Reading the interface of a minibinder against ribonuclease VapC

A proline stands in a surface loop of ribonuclease VapC from Actinomycetota, at one side of the site studied here. Nearby, helices present a patch of leucines bordered by histidines and arginines. Every structure and outcome below comes from computation, and none has been measured.

Target sequence: MATSSPTTWSSGHWRTMPDQPGELFELPDVNVLVALTNPSHQHHGAAHSWLSRVERFATTPITESGLVRLLLNRSVTGQEVTGRQAVDLLHRLRAHQRTTFLPDDSTLASAVIDLAGLGGHTQTTDFHLVNLAAAHGGVLTTFDGRLPKQLTGQDQRHVRVL

Starting binder sequence: GYSIRTPNLLFMFEISAPFFKMILKDEEEFERIKAEYKRRVREAAARGDEDGMVELIDEFERRMKEAKAAE

Backbone model:
């Protein structure tokens, strides 16, 4: 069975989509990434526990940009952080052998999830990320226990709450 | 299959250290602490001591927080 990325592609920090039946990738949202990278975050321990056992996880442009934005925020880091420092941390996050880059290639205009629960303007990014993960056979990983309640039917299976 | 935890725990150490490099002013103290724990975590990994690796990573982060508080 082709269990790993093709040899032509799998030499670096990014891996193509999982090619094994039953192997699940996770797309952590920005808050999970911040909790993972900031040891003072209230959910740092939960993020560590998750990372210690995760099989594969992805970053995507929205979550990468969000991580960098929050690392540059003095309220989050407690001091001035340069753009180079924040991007270096992102680079190291992407360096894990089991990290993959997920292009932002889905749209709510042709969603694979049911949009009946999308009614509030603050839900749009969450629904976008759930749809993106679902379209690629993975799940959105989040601390937000309210998100599954906004999804209908079987679409709740596309969210993992930590 | 082989354990996915050991490589994930090594990675946890590798992404924890850069955050502290960003916030600690004393670069020599940072590098000294990092080198100590890098060695100890790698030794635990070589033994397959995954619970020991978790304990060392927690201790590393506690030491770094103490170093920051002392600034």
């Amino acid at each position: 069975m082709a269990t790993s990325s093709p040899t032509t592609w799998s030499s670096g920090h990014w891996r193509t989509m999982p090619d094994q039946p039953g192997e699940l990738f996770e797309l952590p949202d920005v808050n999970v990434l911040v909790a993972l990278t900031n040891p003072s975050h209230q959910h740092h321990g939960a993020a560590h526990s998750w990372l210690s056992r995760v099989e594969r996880f992805a970053t995507t442009p929205i979550t990468e940009s969000g991580l960098v934005r929050l690392l540059l925020n003095r309220s989050v880091t407690g001091q001035e952080v340069t753009g180079r420092q924040a991007v270096d941390l992102l680079h190291r996050l992407r360096a894990h052998q089991r990290t993959t880059f997920l292009p932002d290639d889905s749209t709510l205009a042709s969603a694979v999830i049911d949009l009946a629960g999308l009614g509030g303007h603050t839900q749009t990014t969450d629904f976008h990320l759930v749809n993106l993960a679902a379209a690629h056979g993975g799940v959105l990983t989040t601390f937000d226990g309210r998100l599954p309640k906004q999804l209908t039917g079987q679409d709740q299976r596309h969210v993992r709450v930590l | 299959g082989y354990s996915i935890r050991t490589p994930n725990l090594l990675f946890m150490f590798e992404i924890s250290a850069p955050f502290f490099k960003m916030i600690l002013k004393d670069e020599e103290e940072f590098e000294r602490i990092k080198a100590e724990y890098k060695r100890r975590v790698r030794e635990a990994a070589a033994r397959g001591d995954e619970d020991g690796m978790v304990e060392l990573i927690d201790e590393f982060e506690r030491r770094m927080k103490e170093a920051k508080a002392a600034e």

The binder is a 71-residue helical protein. Its first helix lies along the site, while its third reaches the target's loop proline, Pro39. Each round mutates the best design so far and is compared with it. Mutations always refer to the binder.

Round 1. What happens with Ile4Val + Phe11Thr in the first helix? Prediction: affinity is lower. The binder's Phe11 rests against the target's Leu51, Phe57, Leu93 and His96, whereas threonine reaches only His96, with a hydrogen bond. Val4 keeps target Arg53 but loses Glu55 and Arg98. Lost nonpolar packing is a likely cause, though the two mutations cannot be separated.

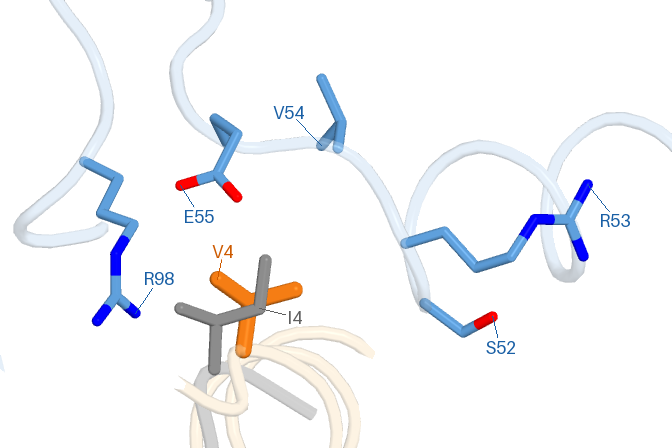
Ile4Val near target Arg53, Glu55 and Arg98, with the old side chain gray, the new one orange and target residues blue. These views use one predicted model apiece and draw its polar contacts as dashes; the discussion ignores those that don't recur across predictions.

Round 2. How does Ile23His + Glu61His fare? Prediction: it underperforms badly in silico. His23 adds hydrogen bonds to the target's Gln79. In the third helix, His61 still lies against target Pro39 and His44 but lacks the glutamate's hydrogen bond to His44. That loss may outweigh the new bonds.

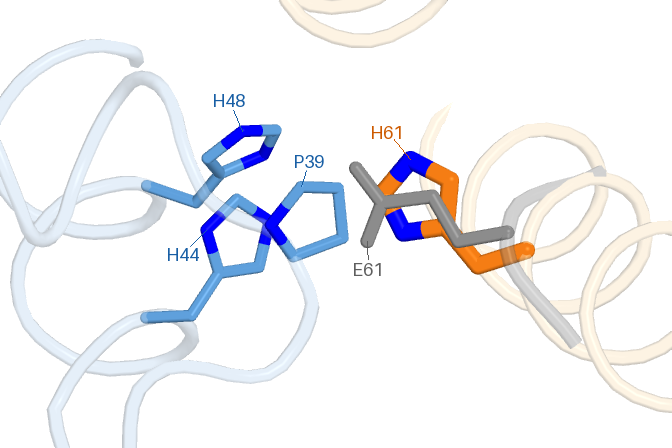
Glu61His beside target Pro39, His44 and His48.

Round 3. What follows from Asn8His + Glu61Ser? Prediction: this is a much poorer binder. The complex cannot be placed with confidence, so the new contacts are unknown. The original Asn8 hydrogen-bonds to the target backbone at Leu51, Ser52 and Val54, and to His96. A ring may struggle to copy that amide's geometry, but Glu61 is gone too.

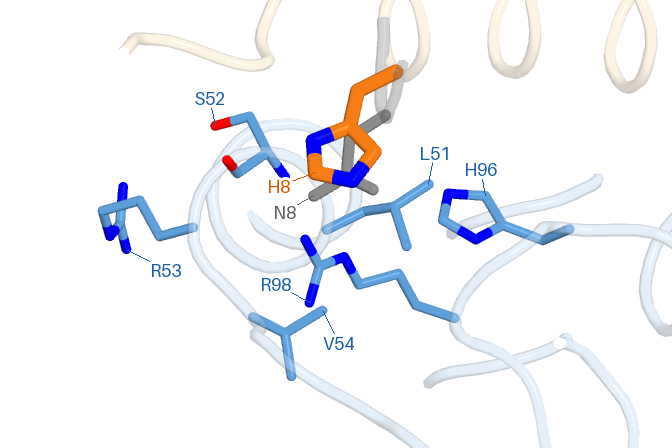
Asn8His among target Leu51, Ser52, Val54 and His96.

Round 4. What does Glu61Ala do on its own? Prediction: affinity is far lower. Alanine makes no lasting contact, giving up both the packing on target Pro39 and His44 and the hydrogen bond to His44. This single mutation shows that Glu61 matters in the model, and its loss could account for much of the previous two results.

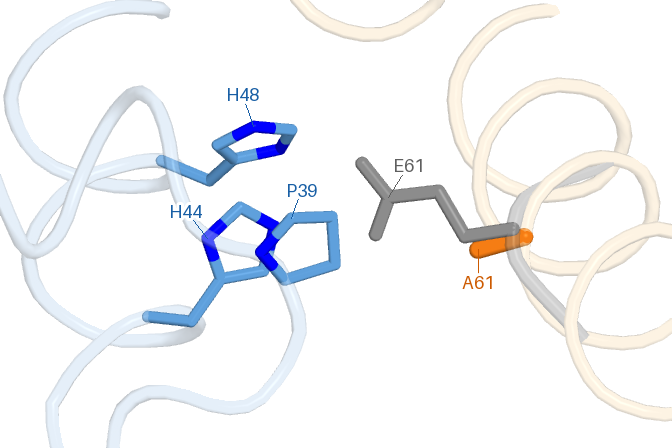
Glu61Ala opposite target Pro39 and His44.

Round 5. Where does Tyr2Glu + Glu61Leu land? Prediction: far below the best design so far. The binder's Tyr2, in a loop, only grazes target Arg98, and Glu2 finds no stable partner. Leu61 keeps contact with target Pro39 but not His44. Bulk alone seems unable to replace a carboxylate that can accept a hydrogen bond from histidine.

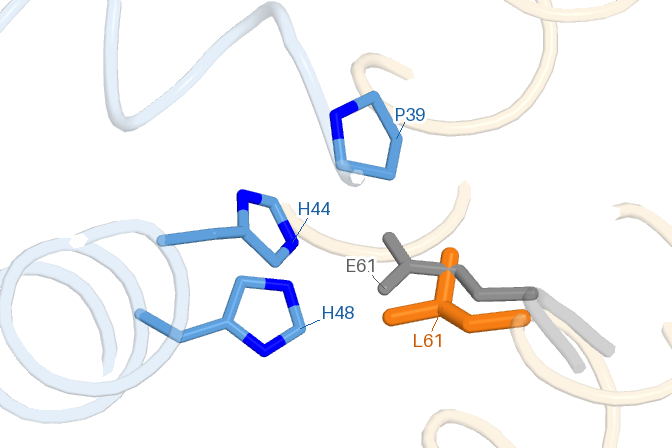
Glu61Leu next to target Pro39 and His44.

Round 6. What is the effect of Phe11Gln + Ile15Glu? Prediction: the design underperforms by a wide margin. No reliable binding arrangement emerges. The binder's Phe11 and Ile15 both cover target Leu93, with Ile15 also meeting Leu36 and Arg92. Polar groups are costly to bury against leucines, which plausibly explains the result.

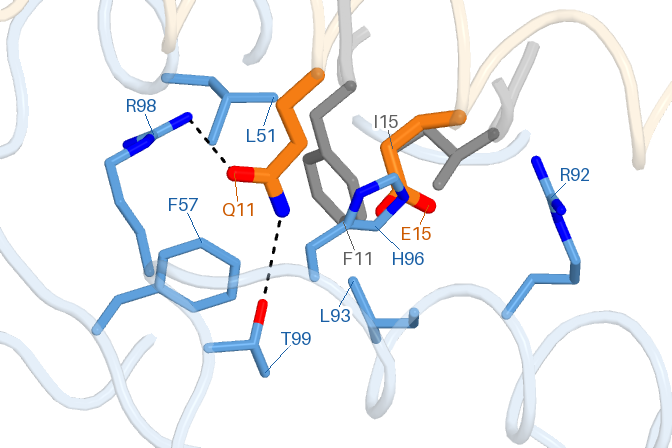
Phe11Gln + Ile15Glu facing target Leu51, Phe57, Arg92, Leu93 and His96.

Round 7. How does the binder respond to Leu9Arg + Ile57Val? Prediction: its affinity drops sharply. Before and after, position 9 merely brushes target Ser52, and the binder's position 57, in the third helix, brushes His48. Some contacts with target Ser52 and Arg53 fade elsewhere, but the contacts do not explain so large a drop.

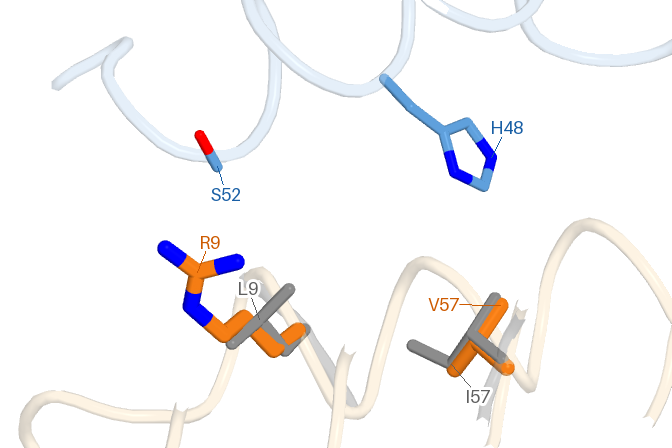
Leu9Arg + Ile57Val near target His48 and Ser52.

Round 8. What comes of Ile4Lys + Phe11Leu? Prediction: affinity is about the same, and the starting design stays. Leu11 meets the same target residues as phenylalanine: Leu51, Phe57, Leu93 and His96. Lys4 trades the isoleucine's packing for a backbone hydrogen bond to target Arg98. Set beside threonine and glutamine, leucine suggests that position 11 needs nonpolar bulk more than a ring.

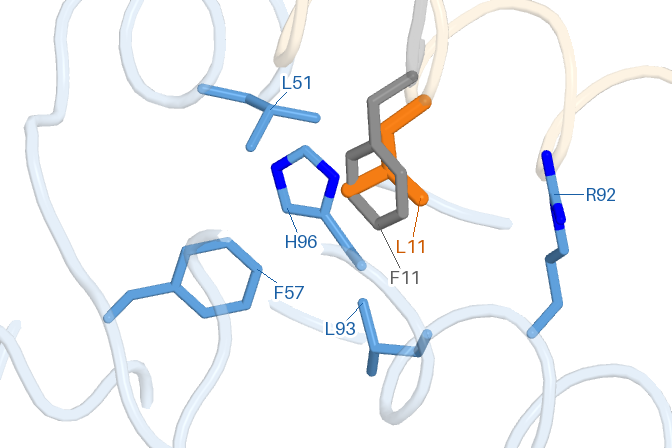
Phe11Leu against target Leu51, Phe57, Leu93 and His96.

Round 9. How does Phe20Leu + Ile23Ser compare? Prediction: it is a poorer binder. Leu20 still touches target Pro39, while Ser23 exchanges packing on Gln79 for a backbone hydrogen bond. Both side chains are smaller, so thinner coverage of these target loops may be responsible.

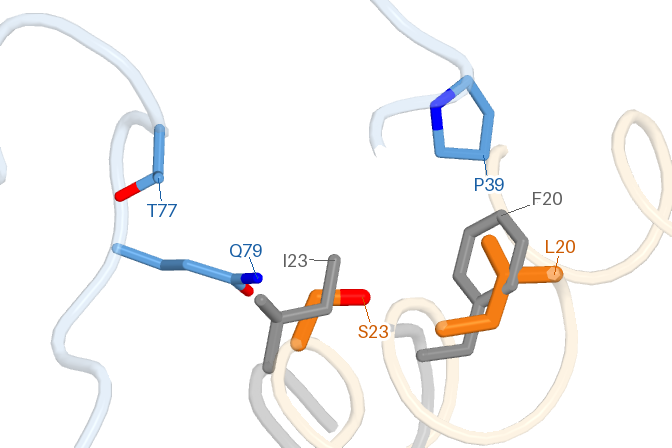
Phe20Leu + Ile23Ser near target Pro39, Thr77 and Gln79.

Round 10. What does Pro7Glu change? Prediction: affinity is higher, and the mutation is carried forward. Proline scarcely reaches target His96, whereas glutamate hydrogen-bonds to Gln97 and forms a salt bridge with Arg98. The acid suits this positively charged spot, and removing a proline may also steady the first helix.

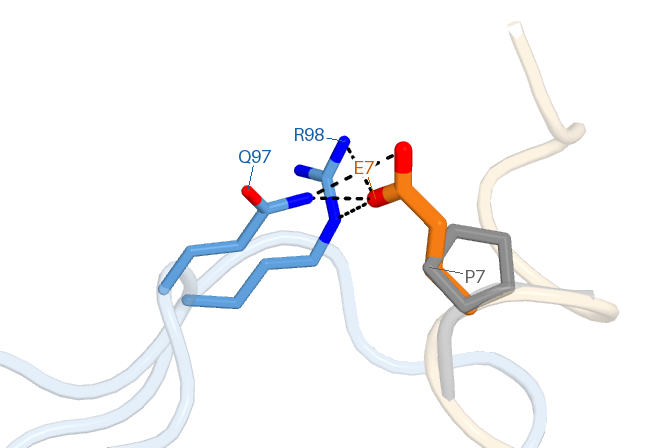
Pro7Glu beside target Gln97 and Arg98.

Round 11. What happens on adding Ile4Arg + Pro18Met? Prediction: the pair outperforms in silico, and both mutations are kept. Arg4 hydrogen-bonds to the backbone of target Arg53 and packs on Glu55, though it lies close to the like-charged Arg98. Met18 keeps the proline's contacts with target Leu89 and Arg92 and extends to Asp88. The binder's Glu14 also gains a salt bridge with Arg92. This round alone cannot apportion the credit.

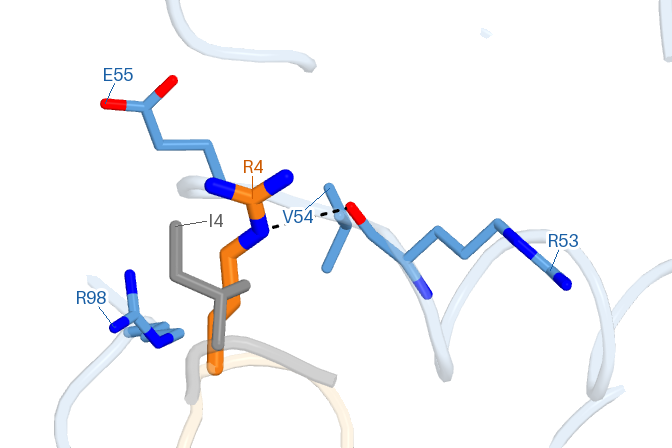
Ile4Arg among target Arg53, Glu55 and Arg98.

Round 12. Does Arg5Thr make a difference? Prediction: affinity is essentially level, and Arg5 stays. Threonine removes a positive charge near target Arg53 and adds a hydrogen bond to the Ser52 backbone. Both look helpful, so the contacts do not readily explain the tie.

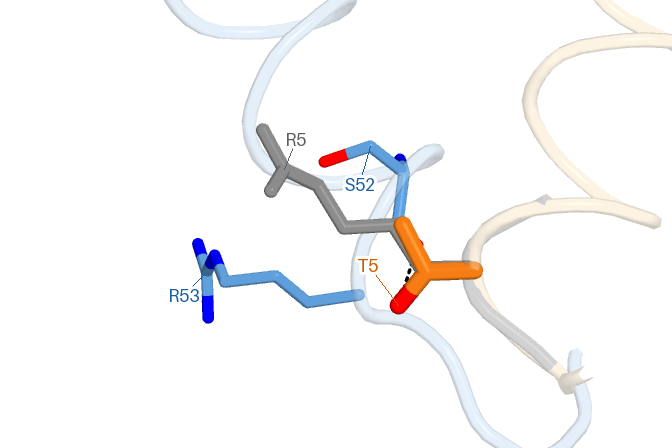
Arg5Thr near target Ser52 and Arg53.

Round 13. What about Arg5Glu + Lys65Arg? Prediction: this is a far poorer binder. Glu5 forms no salt bridge with target Arg53 and only skims His48 and Ser52. In the third helix, Arg65 loses the lysine's packing and hydrogen bond to the target's Pro39 backbone. The salt bridge from binder Glu7 to target Arg98 also disappears. Either mutation could be responsible.

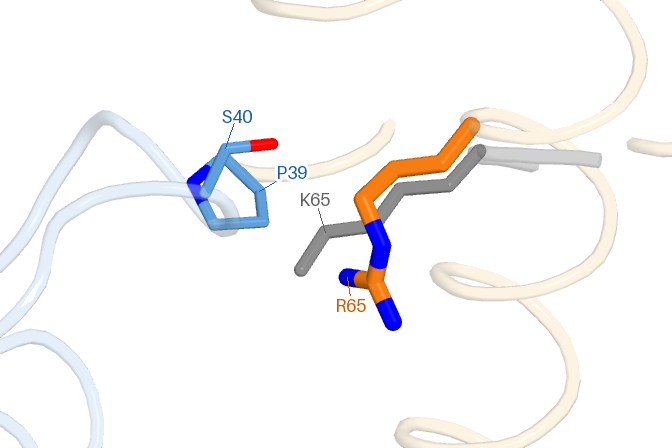
Lys65Arg beside target Pro39 and Ser40.

Round 14. How does Asn8Tyr + Ser16Ile perform? Prediction: it falls far behind. Tyr8 packs widely, from target Leu51 to Arg98, but makes none of the asparagine's hydrogen bonds. Ile16 reaches target Pro39 and His44, while the binder's Glu61 loses its packing on His44. Extra contact apparently does not make up for the displaced interactions.

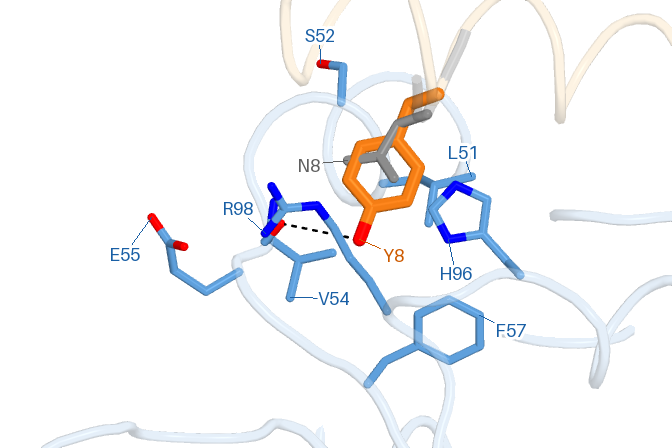
Asn8Tyr among target Leu51, Ser52, Val54, His96 and Arg98.

Round 15. What does Ser16Leu do alone? Prediction: affinity is lower. Serine hardly meets target Pro39; leucine packs against it, while the binder's Met12 loses contact with target Ser52. The larger side chain may nudge the helix out of place, so Ile16 could also have contributed to the previous result.

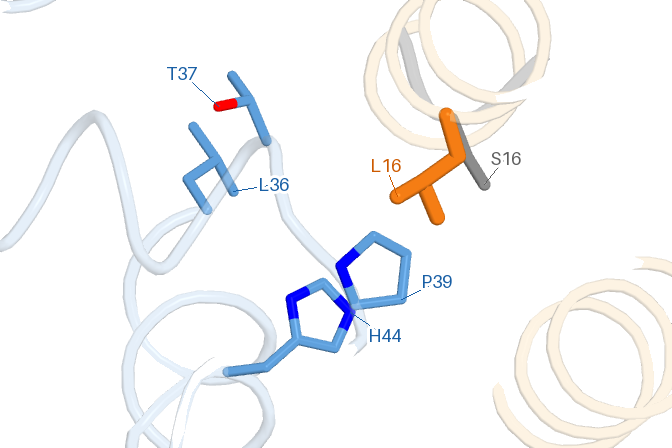
Ser16Leu near target Thr37, Pro39 and His44.

Round 16. What is the result of the reversion Arg4Ile? Prediction: little changes, and Arg4 remains. Isoleucine still packs on target Glu55 and Arg98, shedding both the hydrogen bond to Arg53 and the like-charge encounter. Since this variant keeps Met18 and holds its ground, Pro18Met probably supplies most of the gain in round 11.

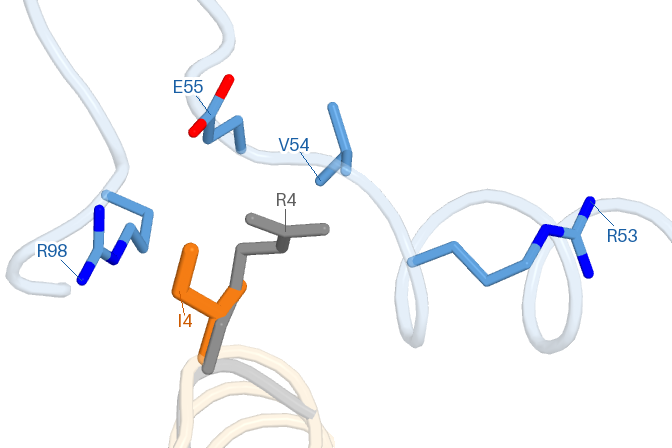
Arg4Ile near target Arg53, Glu55 and Arg98.

Round 17. How does Asn8Ser + Met22Arg turn out? Prediction: affinity is much lower. Ser8 keeps the hydrogen bond to the target's Leu51 backbone and finds Arg98, but loses the bonds to Ser52, Val54 and His96. Arg22 retains target Gln85 while leaving the nonpolar Val81 and Leu89. A shortened polar anchor and lost hydrophobic packing may both contribute.

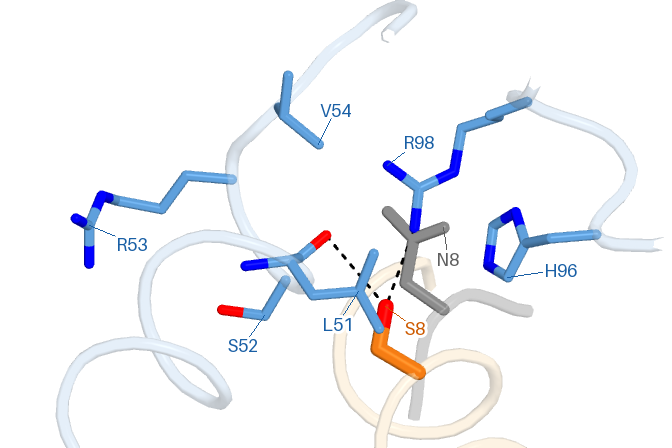
Asn8Ser among target Leu51, Ser52, Val54, His96 and Arg98.

Round 18. What does Phe11Leu do by itself? Prediction: it performs on a par with the best design so far, and Phe11 is retained. Leucine keeps the contacts with target Leu51, Arg92, Leu93 and His96 and also touches Phe57. This supports the reading from round 8 that an aliphatic side chain can fill this patch.

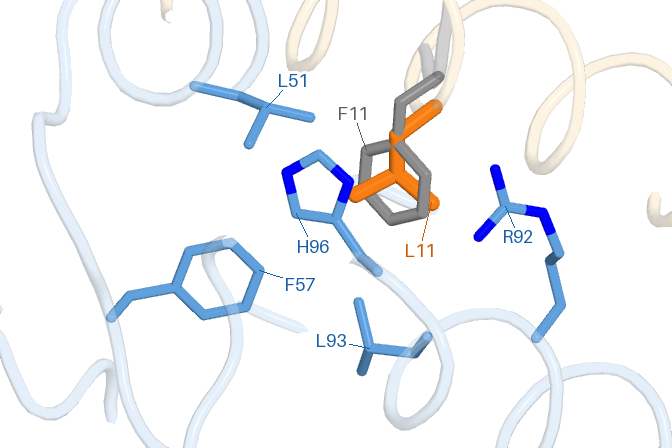
Phe11Leu against target Leu51, Phe57, Arg92, Leu93 and His96.

The best design overall comes from round 11 and carries Ile4Arg + Pro7Glu + Pro18Met. It is a far better predicted binder than the starting design, and its interface is modelled with confidence.

Final binder sequence: GYSRRTENLLFMFEISAMFFKMILKDEEEFERIKAEYKRRVREAAARGDEDGMVELIDEFERRMKEAKAAE

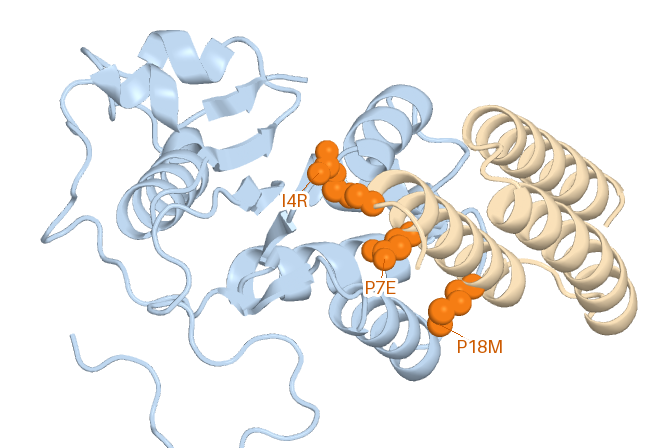
The final complex, with the target pale blue, the binder pale orange and the side chains that differ from the start shown as orange spheres.

What does this target want from a binder? The predictions favor a nonpolar face on the first helix: phenylalanine or leucine at position 11, isoleucine at 15, and methionine at 18 and 22, covering the target's Leu51, Val81, Leu89 and Leu93. Around it they favor well-placed polar groups: binder Glu61 at target His44, Glu7 at Arg98, and Asn8 at the backbone around Ser52. Lys65 beside target Pro39 also looks worth keeping. The evidence for positions 8, 15, 22 and 65 comes only from paired mutations, so it is less certain.

Binder position 4 accepts arginine or isoleucine, and position 5 arginine or threonine. The predictions argue against replacing Glu61 or Asn8, putting polar groups on the nonpolar face, shrinking positions 20 and 23 together, or adding bulk at position 16.